Mutating a nanobody against XisI

A glutamate on a helix of the XisI protein from Bacteroidota sits at the heart of this site. The starting nanobody folds its CDR2 loop around it through backbone hydrogen bonds, while CDR1 and CDR3 rest on the helical surface nearby.

Target: MAKALKYEKAIINFLNEYSQIKPYGFKNVNNQVIIDKKNQHYQLIRVGWHERKHVHYAVFHFDIIDGKIWIQQNRTDRPVVDELVELGIPEKDIVVACFTPVEMPEQAAA

Starting nanobody: QVQLQESGGGLVAAGGSLRLSCAASGNDDPIFYMGWYRQAPGKERELVASIGALGIANYADSVKGRFTISRDNAKNTVYLAMASLKPEDTAVYYCAASEGVIINSLGLSESDYDYWGQGTQVTVSS

Predicted starting complex, target first:
């Protein structure tokens, strides 16, 4: 429980900091940080329009499941695992779930 | 409890350079934002630069292009490289850090920081 709170704060701060990076070349596209603390889902999305194309996608999607950080999406070139480890989060508590299939633990009604 | 140890201050001639360091220890949670503030005699303490854990930095207008903030997350250490120093840069420089809190102001507000160093004097002679 206390560990999950620590990881949640790290994820939210990560997303808030990254949201400062404006989408290059996309003047009508914004970053939005979406936080669902109850179900432990955390996203940074890009939303808007580039010319006539509607833009709506997750740049990052993190979950906390059973005290571990799940990286469900990373559409950047950032070494997110290394960055979290440098902040003191044990690598054993980080799951990369966006590269190959990974079975998620069964969840109570979220 | 977080402890902050500044070093690198001193006396330098105008146009010279200094590099400040600040090492954080005793934290139980990640230190997400670190920053440098300064206070000249008779003036309010002001932001010089801030940097988050991802390395994204912000600077006061008065130091842009002359100062560079950086950090080493593995060492919990923040640095301030000061170049082209002016007598107006004379001040006590304070290191600041946040631990275990959600930062909504991106490190730009004094209220973002829970821990402060004792300060290091920088004196720029004409």
């Amino acid at each position: 429980m206390a560990k999950a709170l620590k990881y949640e704060k790290a994820i939210i701060n990560f997303l808030n900091e990254y949201s400062q990076i404006k989408p290059y070349g996309f003047k009508n596209v914004n970053n939005q940080v979406i936080i669902d603390k109850k179900n432990q889902h955390y996203q940074l999305i890009r939303v808007g329009w580039h010319e006539r194309k509607h833009v709506h996608y997750a740049v990052f999607h993190f979950d906390i499941i059973d005290g571990k950080i799940w990286i469900q999406q990373n559409r950047t070139d950032r070494p997110v695992v290394d960055e979290l480890v440098e902040l003191g989060i044990p690598e054993k508590d980080i799951v990369v779930a966006c590269f190959t299939p990974v079975e998620m633990p069964e969840q109570a009604a979220a | 409890q977080v402890q902050l140890q500044e070093s690198g201050g001193g006396l330098v001639a105008a146009g010279g350079s200094l590099r400040l360091s600040c090492a954080a220890s005793g934290n139980d949670d990640p230190i997400f934002y670190m920053g440098w503030y300064r206070q000249a005699p008779g003036k309010e303490r002001e932001l010089v630069a801030s940097i988050g854990a991802l390395g994204i930095a912000n600077y006061a207008d008065s130091v842009k292009g002359r100062f560079t903030i950086s950090r080493d997350n593995a060492k919990n250490t923040v640095y301030l490289a000061m170049a082209s120093l002016k007598p107006e840069d004379t001040a006590v420089y304070y290191c600041a850090a946040s631990e275990g809190v959600i930062i909504n102001s991106l490190g730009l507000s004094e209220s973002d920081y829970d821990y402060w160093g004792q300060g290091t004097q920088v004196t720029v002679s004409s």

That glutamate is target E17. Numbering runs sequentially along each chain and follows no antibody scheme. Every structure and every change in binding here is computed, not measured. All mutations are in the binder, and each step is made on, and compared with, the best design so far.

1. Q: Binder G52, in CDR2, only grazes target E17. Is G52→K predicted to help or harm binding? A: It harms it greatly, and the complex no longer has a reliable model. A long lysine probably cannot fit where the loop closes around E17.

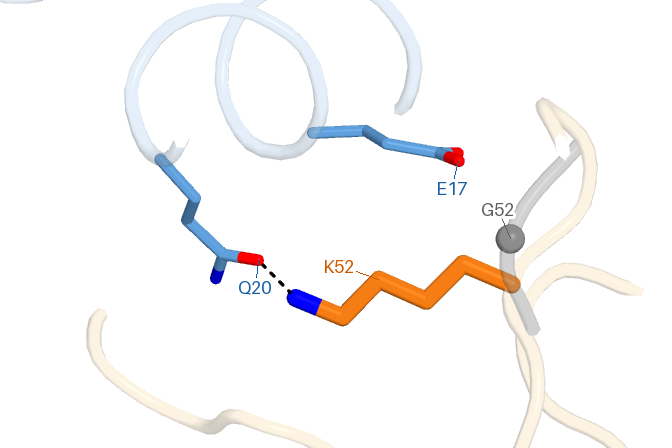
G52→K near target E17 and Q20, with the old side chain in gray, the new one in orange and target residues in blue. Here and below, any dashes link polar atoms that lie close in one sampled model; only those that persist from model to model count as bonds in the text.

2. Q: Binder F32, in CDR1, lies against target A10, N13 and L87. What affinity change is expected from F32→S? A: A large decrease, with no convincing placement of the binder. Small, polar serine presumably leaves bare the largely nonpolar patch that the ring covers.

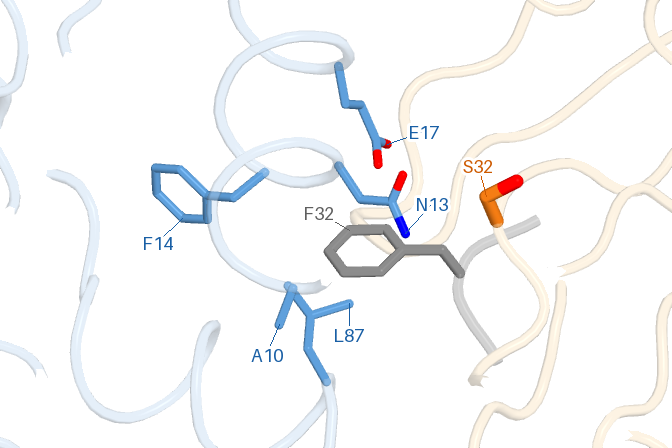
F32→S beside target A10, N13 and L87.

3. Q: Binder F32 covers that same patch, and L106 in CDR3 rests on target N16 and Q20. Would F32→Q/L106→Q be predicted to bind better or worse than the best design so far? A: Much worse, and its position on the target is uncertain. Two hydrophobic contact residues turn polar together, so either or both could be responsible.

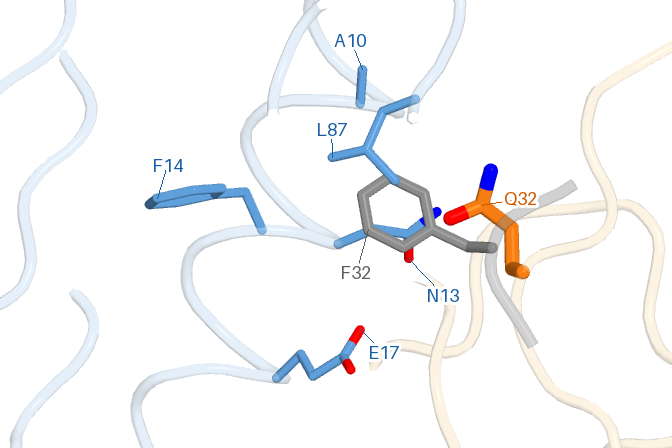
F32→Q beside target A10, N13 and L87.

4. Q: Binder F32 meets target A10, N13 and L87, while binder N104 just brushes target N16. True or false: F32→H/N104→V strengthens predicted binding. A: False; it weakens. H32 keeps target N13 and L87 and hydrogen-bonds to E17, but loses A10, and V104 makes no lasting contact. A flat ring may partly stand in for phenylalanine, which would explain a milder loss than with serine, though the two mutations are not separated.

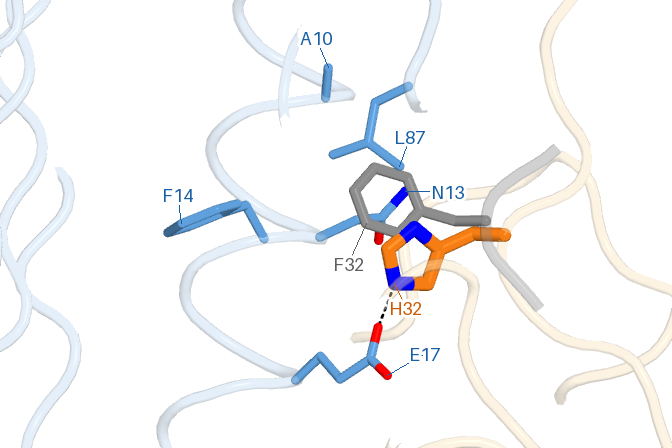
F32→H with target A10, N13, E17 and L87.

5. Q: Binder G55 hydrogen-bonds to target E17 through its backbone. Identify the impact of G55→K on computed binding strength. A: It increases, and K55 is carried forward. The backbone bond survives, and binder G52 gains its own to E17. Lysine may steady the loop or complement the acidic target residues nearby, although it shows no salt bridge in this model.

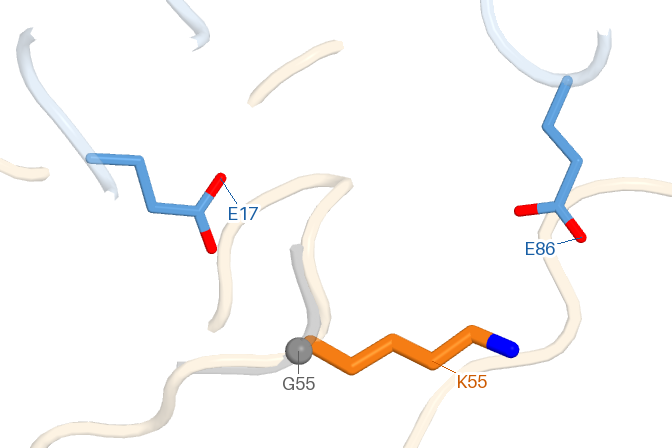
G55→K with target E17 and E86.

6. Q: The backbone of binder G52 now bonds to target E17. If we make G52→S, do we lose predicted affinity? A: Yes, it falls sharply. Serine hydrogen-bonds to E17, and binder D29 gains a salt bridge with target K9. However, binder A53 and L54 lose their backbone bonds to E17, and L54 also loses its bond to target R78. Even a small side chain here seems to distort the loop.

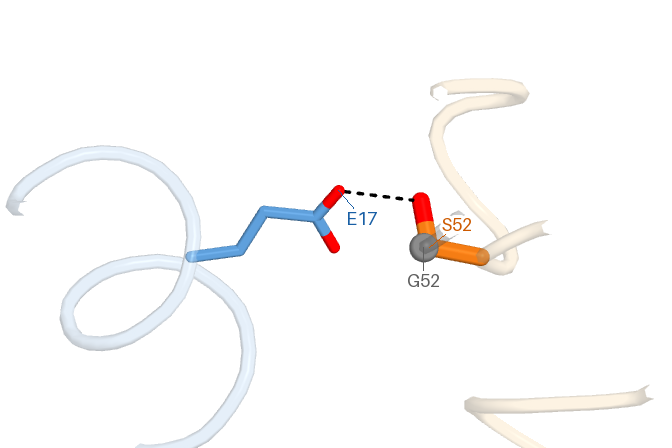
G52→S next to target E17.

7. Q: Binder I56 bonds to target E17 through its backbone and leans on E17, Q20 and I21, while binder L106 touches target N16 and Q20. Is I56→W/L106→P predicted to help or harm? A: It harms binding badly. W56 retains E17 and I21 but not Q20, and P106 keeps only Q20. Binder N58 loses its hydrogen bond to target Q20, though binder D29 gains a salt bridge with target K9. A poorer fit around Q20 may be the cause, and either mutation could contribute.

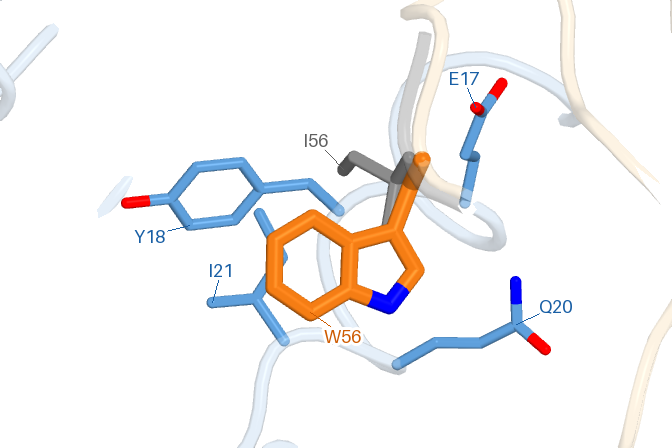
I56→W among target E17, Y18, Q20 and I21.

8. Q: In the best design so far, binder F32 sits against target N13 and L87. What is the expected affinity change for F32→I? A: A steep decrease. I32 reaches only N13, binder P30 comes away from target L87, and binder G52 loses its bond to target E17. Hydrophobicity alone appears insufficient, since a branched side chain lacks the ring's reach and flat face.

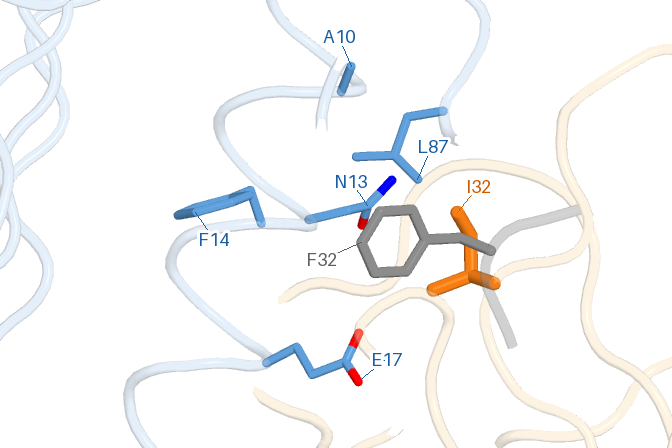
F32→I with target N13, E17 and L87.

9. Q: F32→G removes the side chain that meets target N13 and L87. Should we expect better or worse binding? A: Far worse, by prediction, and no dependable bound arrangement emerges. Glycine offers nothing to fill the space and may also loosen CDR1.

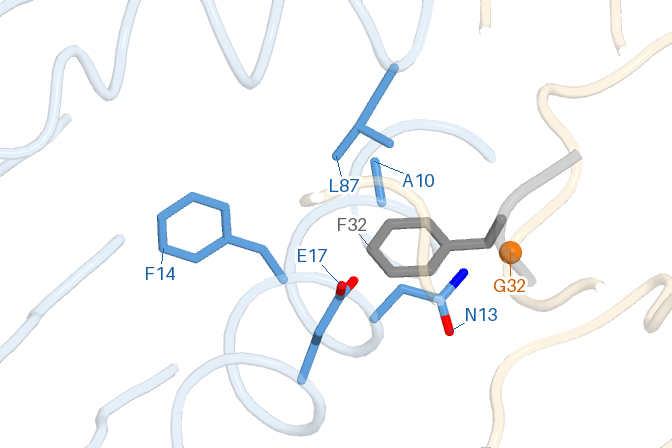
F32→G beside target A10, N13 and L87.

10. Q: Binder L54 nestles against target F14, E17 and E83, with backbone bonds to E17 and R78, and binder I102 contacts target K9 and I12. True or false: L54→H/I102→P strengthens modelled binding. A: False; it becomes much weaker, and the contacts cannot be assigned with confidence. Histidine may be too polar for the leucine's niche, or proline may bend CDR3 unfavorably.

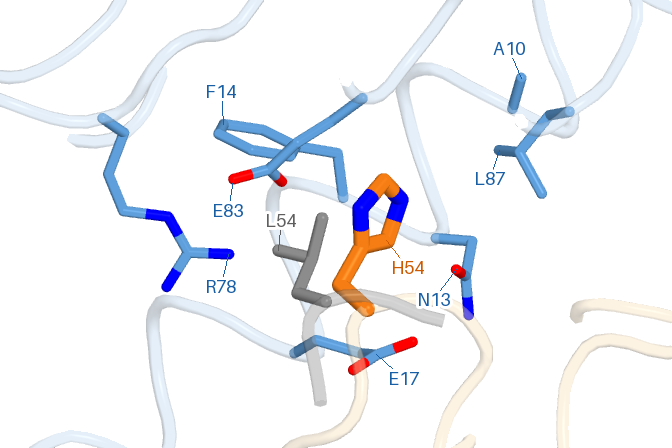
L54→H among target F14, E17, R78 and E83.

11. Q: F32→E puts an acid in place of the ring lying on target N13 and L87. What is its impact on predicted binding strength? A: It drops a long way, leaving no trustworthy model of the complex. Burying a negative charge on this patch, close to target E17, is probably costly.

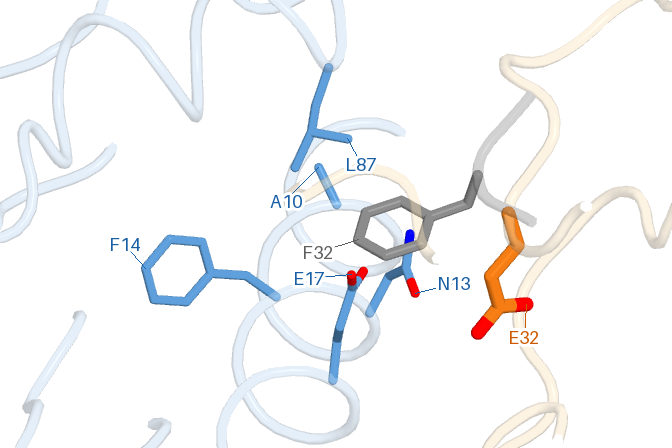
F32→E with target N13, E17 and L87.

12. Q: Binder G52 offers target E17 a backbone hydrogen bond. If we make G52→E, is affinity expected to fall? A: Yes, heavily, and the binder finds no clear seat. Charge repulsion from E17 may contribute, but lysine and serine also fare badly, so lack of room is the likelier common cause.

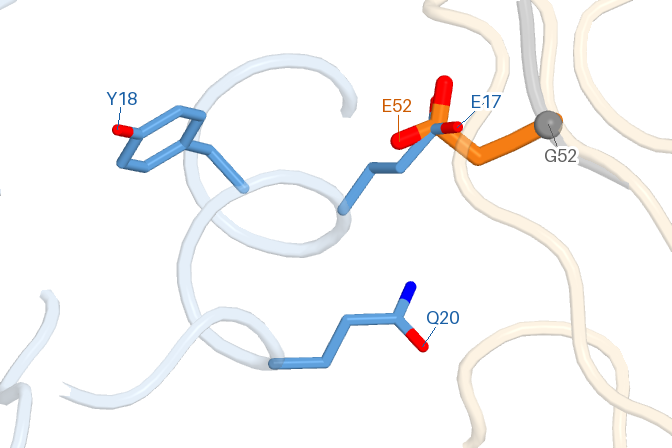
G52→E, laid onto the earlier design's pose, near target E17, Y18 and Q20.

13. Q: Binder A53 makes a backbone bond to target E17, and binder I102 rests on target K9 and I12. Does A53→L/I102→Y help or harm computed binding? A: It harms it severely. L53 keeps the bond and reaches target L87, but Y102 leaves K9 and I12 and merely skims target N16. Binder G52 also loses its bond to E17. Lost CDR3 packing is a plausible cause, although leucine could be disturbing CDR2 as well.

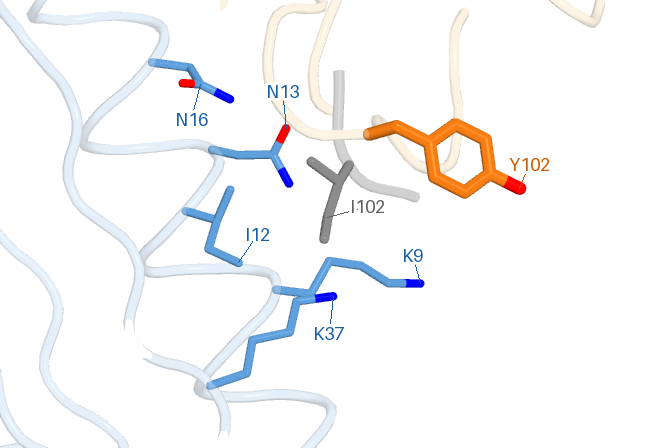
I102→Y with target K9, I12, N13 and N16.

14. Q: Binder A53 has only its backbone bond to target E17, and binder S105 has no stable contact. What affinity change is expected from A53→Q/S105→P? A: An increase, and both mutations are kept. Q53 retains that bond, hydrogen-bonds to the backbone of target A10 and lies against N13 and L87, while P105 settles onto target N16 and Q20. Salt bridges form from binder D29 to target K9 and from binder K55 to target E86, though binder F32 lets go of L87. Both new side chains seem to use vacant surface, so neither can take sole credit.

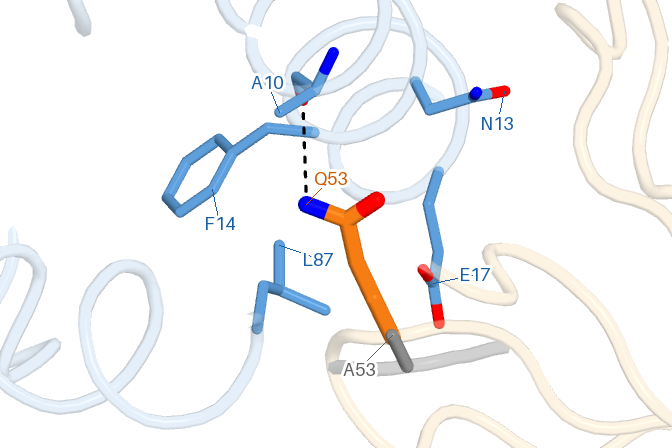
A53→Q among target A10, N13, E17 and L87.

15. Q: Binder I56 touches target E17 and I21 and has a backbone bond to E17. Would I56→W alone be predicted to bind better or worse than the best design so far? A: Worse. Tryptophan keeps those contacts, but hydrogen bonds vanish elsewhere: binder G52 to target E17, binder L54 to target R78, and binder framework residue N73 to target E86. The bulky ring probably nudges the loop out of position.

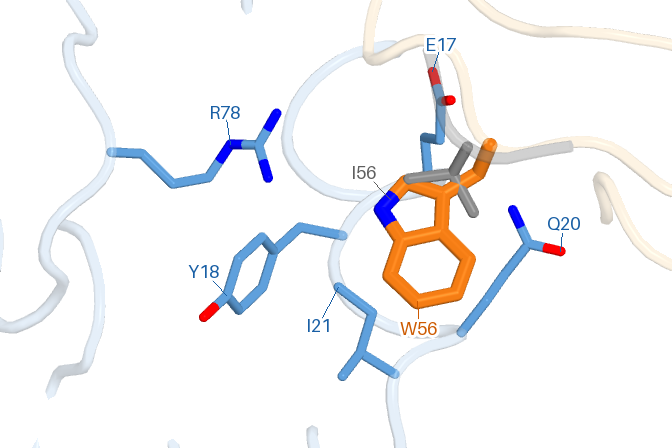
I56→W with target E17, I21 and R78.

16. Q: Binder Y33 and I56 both press against target E17, and I56 also bonds to it and touches target I21. True or false: Y33→I/I56→T improves predicted binding. A: False; binding is far weaker, with no well-defined complex. Shrinking both side chains may strip away the packing around E17, but their separate effects are unknown.

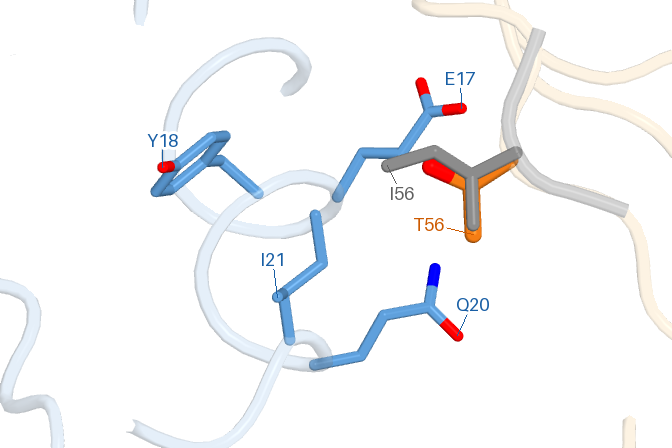
I56→T, laid onto the earlier design's pose, near target E17, Q20 and I21.

17. Q: Binder P30, in CDR1, contacts target K6 and L87. Identify the impact of P30→I on modelled binding strength. A: It rises, and I30 is adopted. Isoleucine holds both contacts and extends to target I89, while binder N73 comes to rest on target L87. The larger aliphatic side chain likely covers this hydrophobic patch more fully.

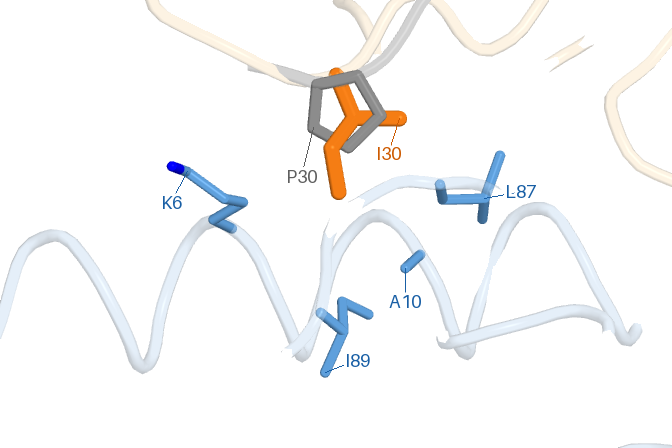
P30→I with target K6, L87 and I89.

18. Q: Binder L54 is tucked among target F14, E17, Y18 and R78, with backbone bonds to E17 and R78. If we make L54→R, do we lose predicted affinity? A: Yes, a great deal. Arginine forms a salt bridge with E17, but gives up F14, Y18 and those backbone bonds, and brings its positive charge close to R78. Binder Q53 also loses its bonds to target A10 and E17 and its packing against N13. The new ion pair apparently cannot repay the damage to the loop's fit.

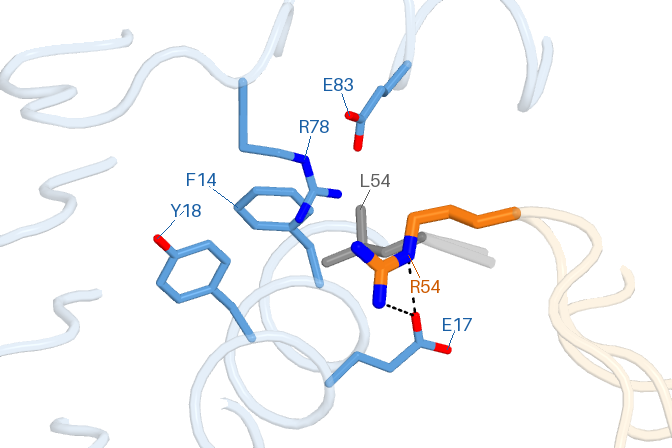
L54→R among target F14, E17, Y18 and R78.

The best design overall carries P30→I/A53→Q/G55→K/S105→P. It is predicted to bind far better than the starting nanobody, and its interface is modelled with confidence.

Final nanobody: QVQLQESGGGLVAAGGSLRLSCAASGNDDIIFYMGWYRQAPGKERELVASIGQLKIANYADSVKGRFTISRDNAKNTVYLAMASLKPEDTAVYYCAASEGVIINPLGLSESDYDYWGQGTQVTVSS

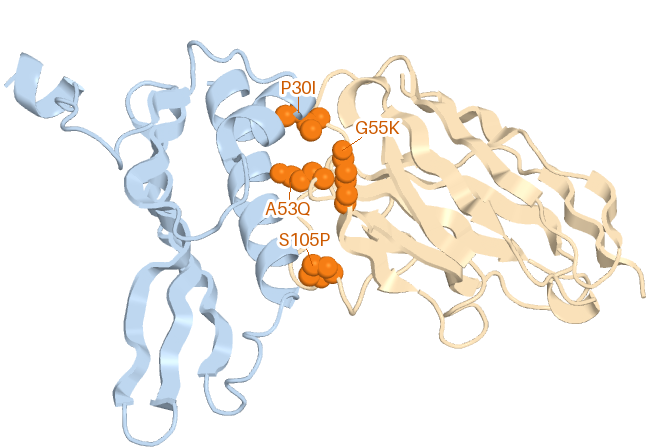
The whole final complex, with the target in pale blue, the binder in pale orange and the side chains that differ from the start as orange spheres.

The predictions favor a binder that cradles target E17 with the backbone of CDR2 positions 52 to 56. That means glycine at 52, leucine at 54 against target F14 and Y18, and isoleucine in preference to tryptophan at 56. Lysine is welcome at 55, where it keeps the backbone bond and can reach target E86.

Around this core, they favor phenylalanine at binder position 32, over target A10 and N13, and isoleucine at 30, against target L87 and I89. Glutamine at 53 and proline at 105 are supported as a pair. Binder Y33, I102 and L106 seem worth keeping, though each is changed only alongside another mutation.

The changes to avoid, on these predictions, are any side chain at 52, a small, polar or branched replacement at 32, positive charge at 54 and extra bulk at 56. A new side-chain bond to target E17 is a poor trade when it costs the backbone bonds already holding that residue.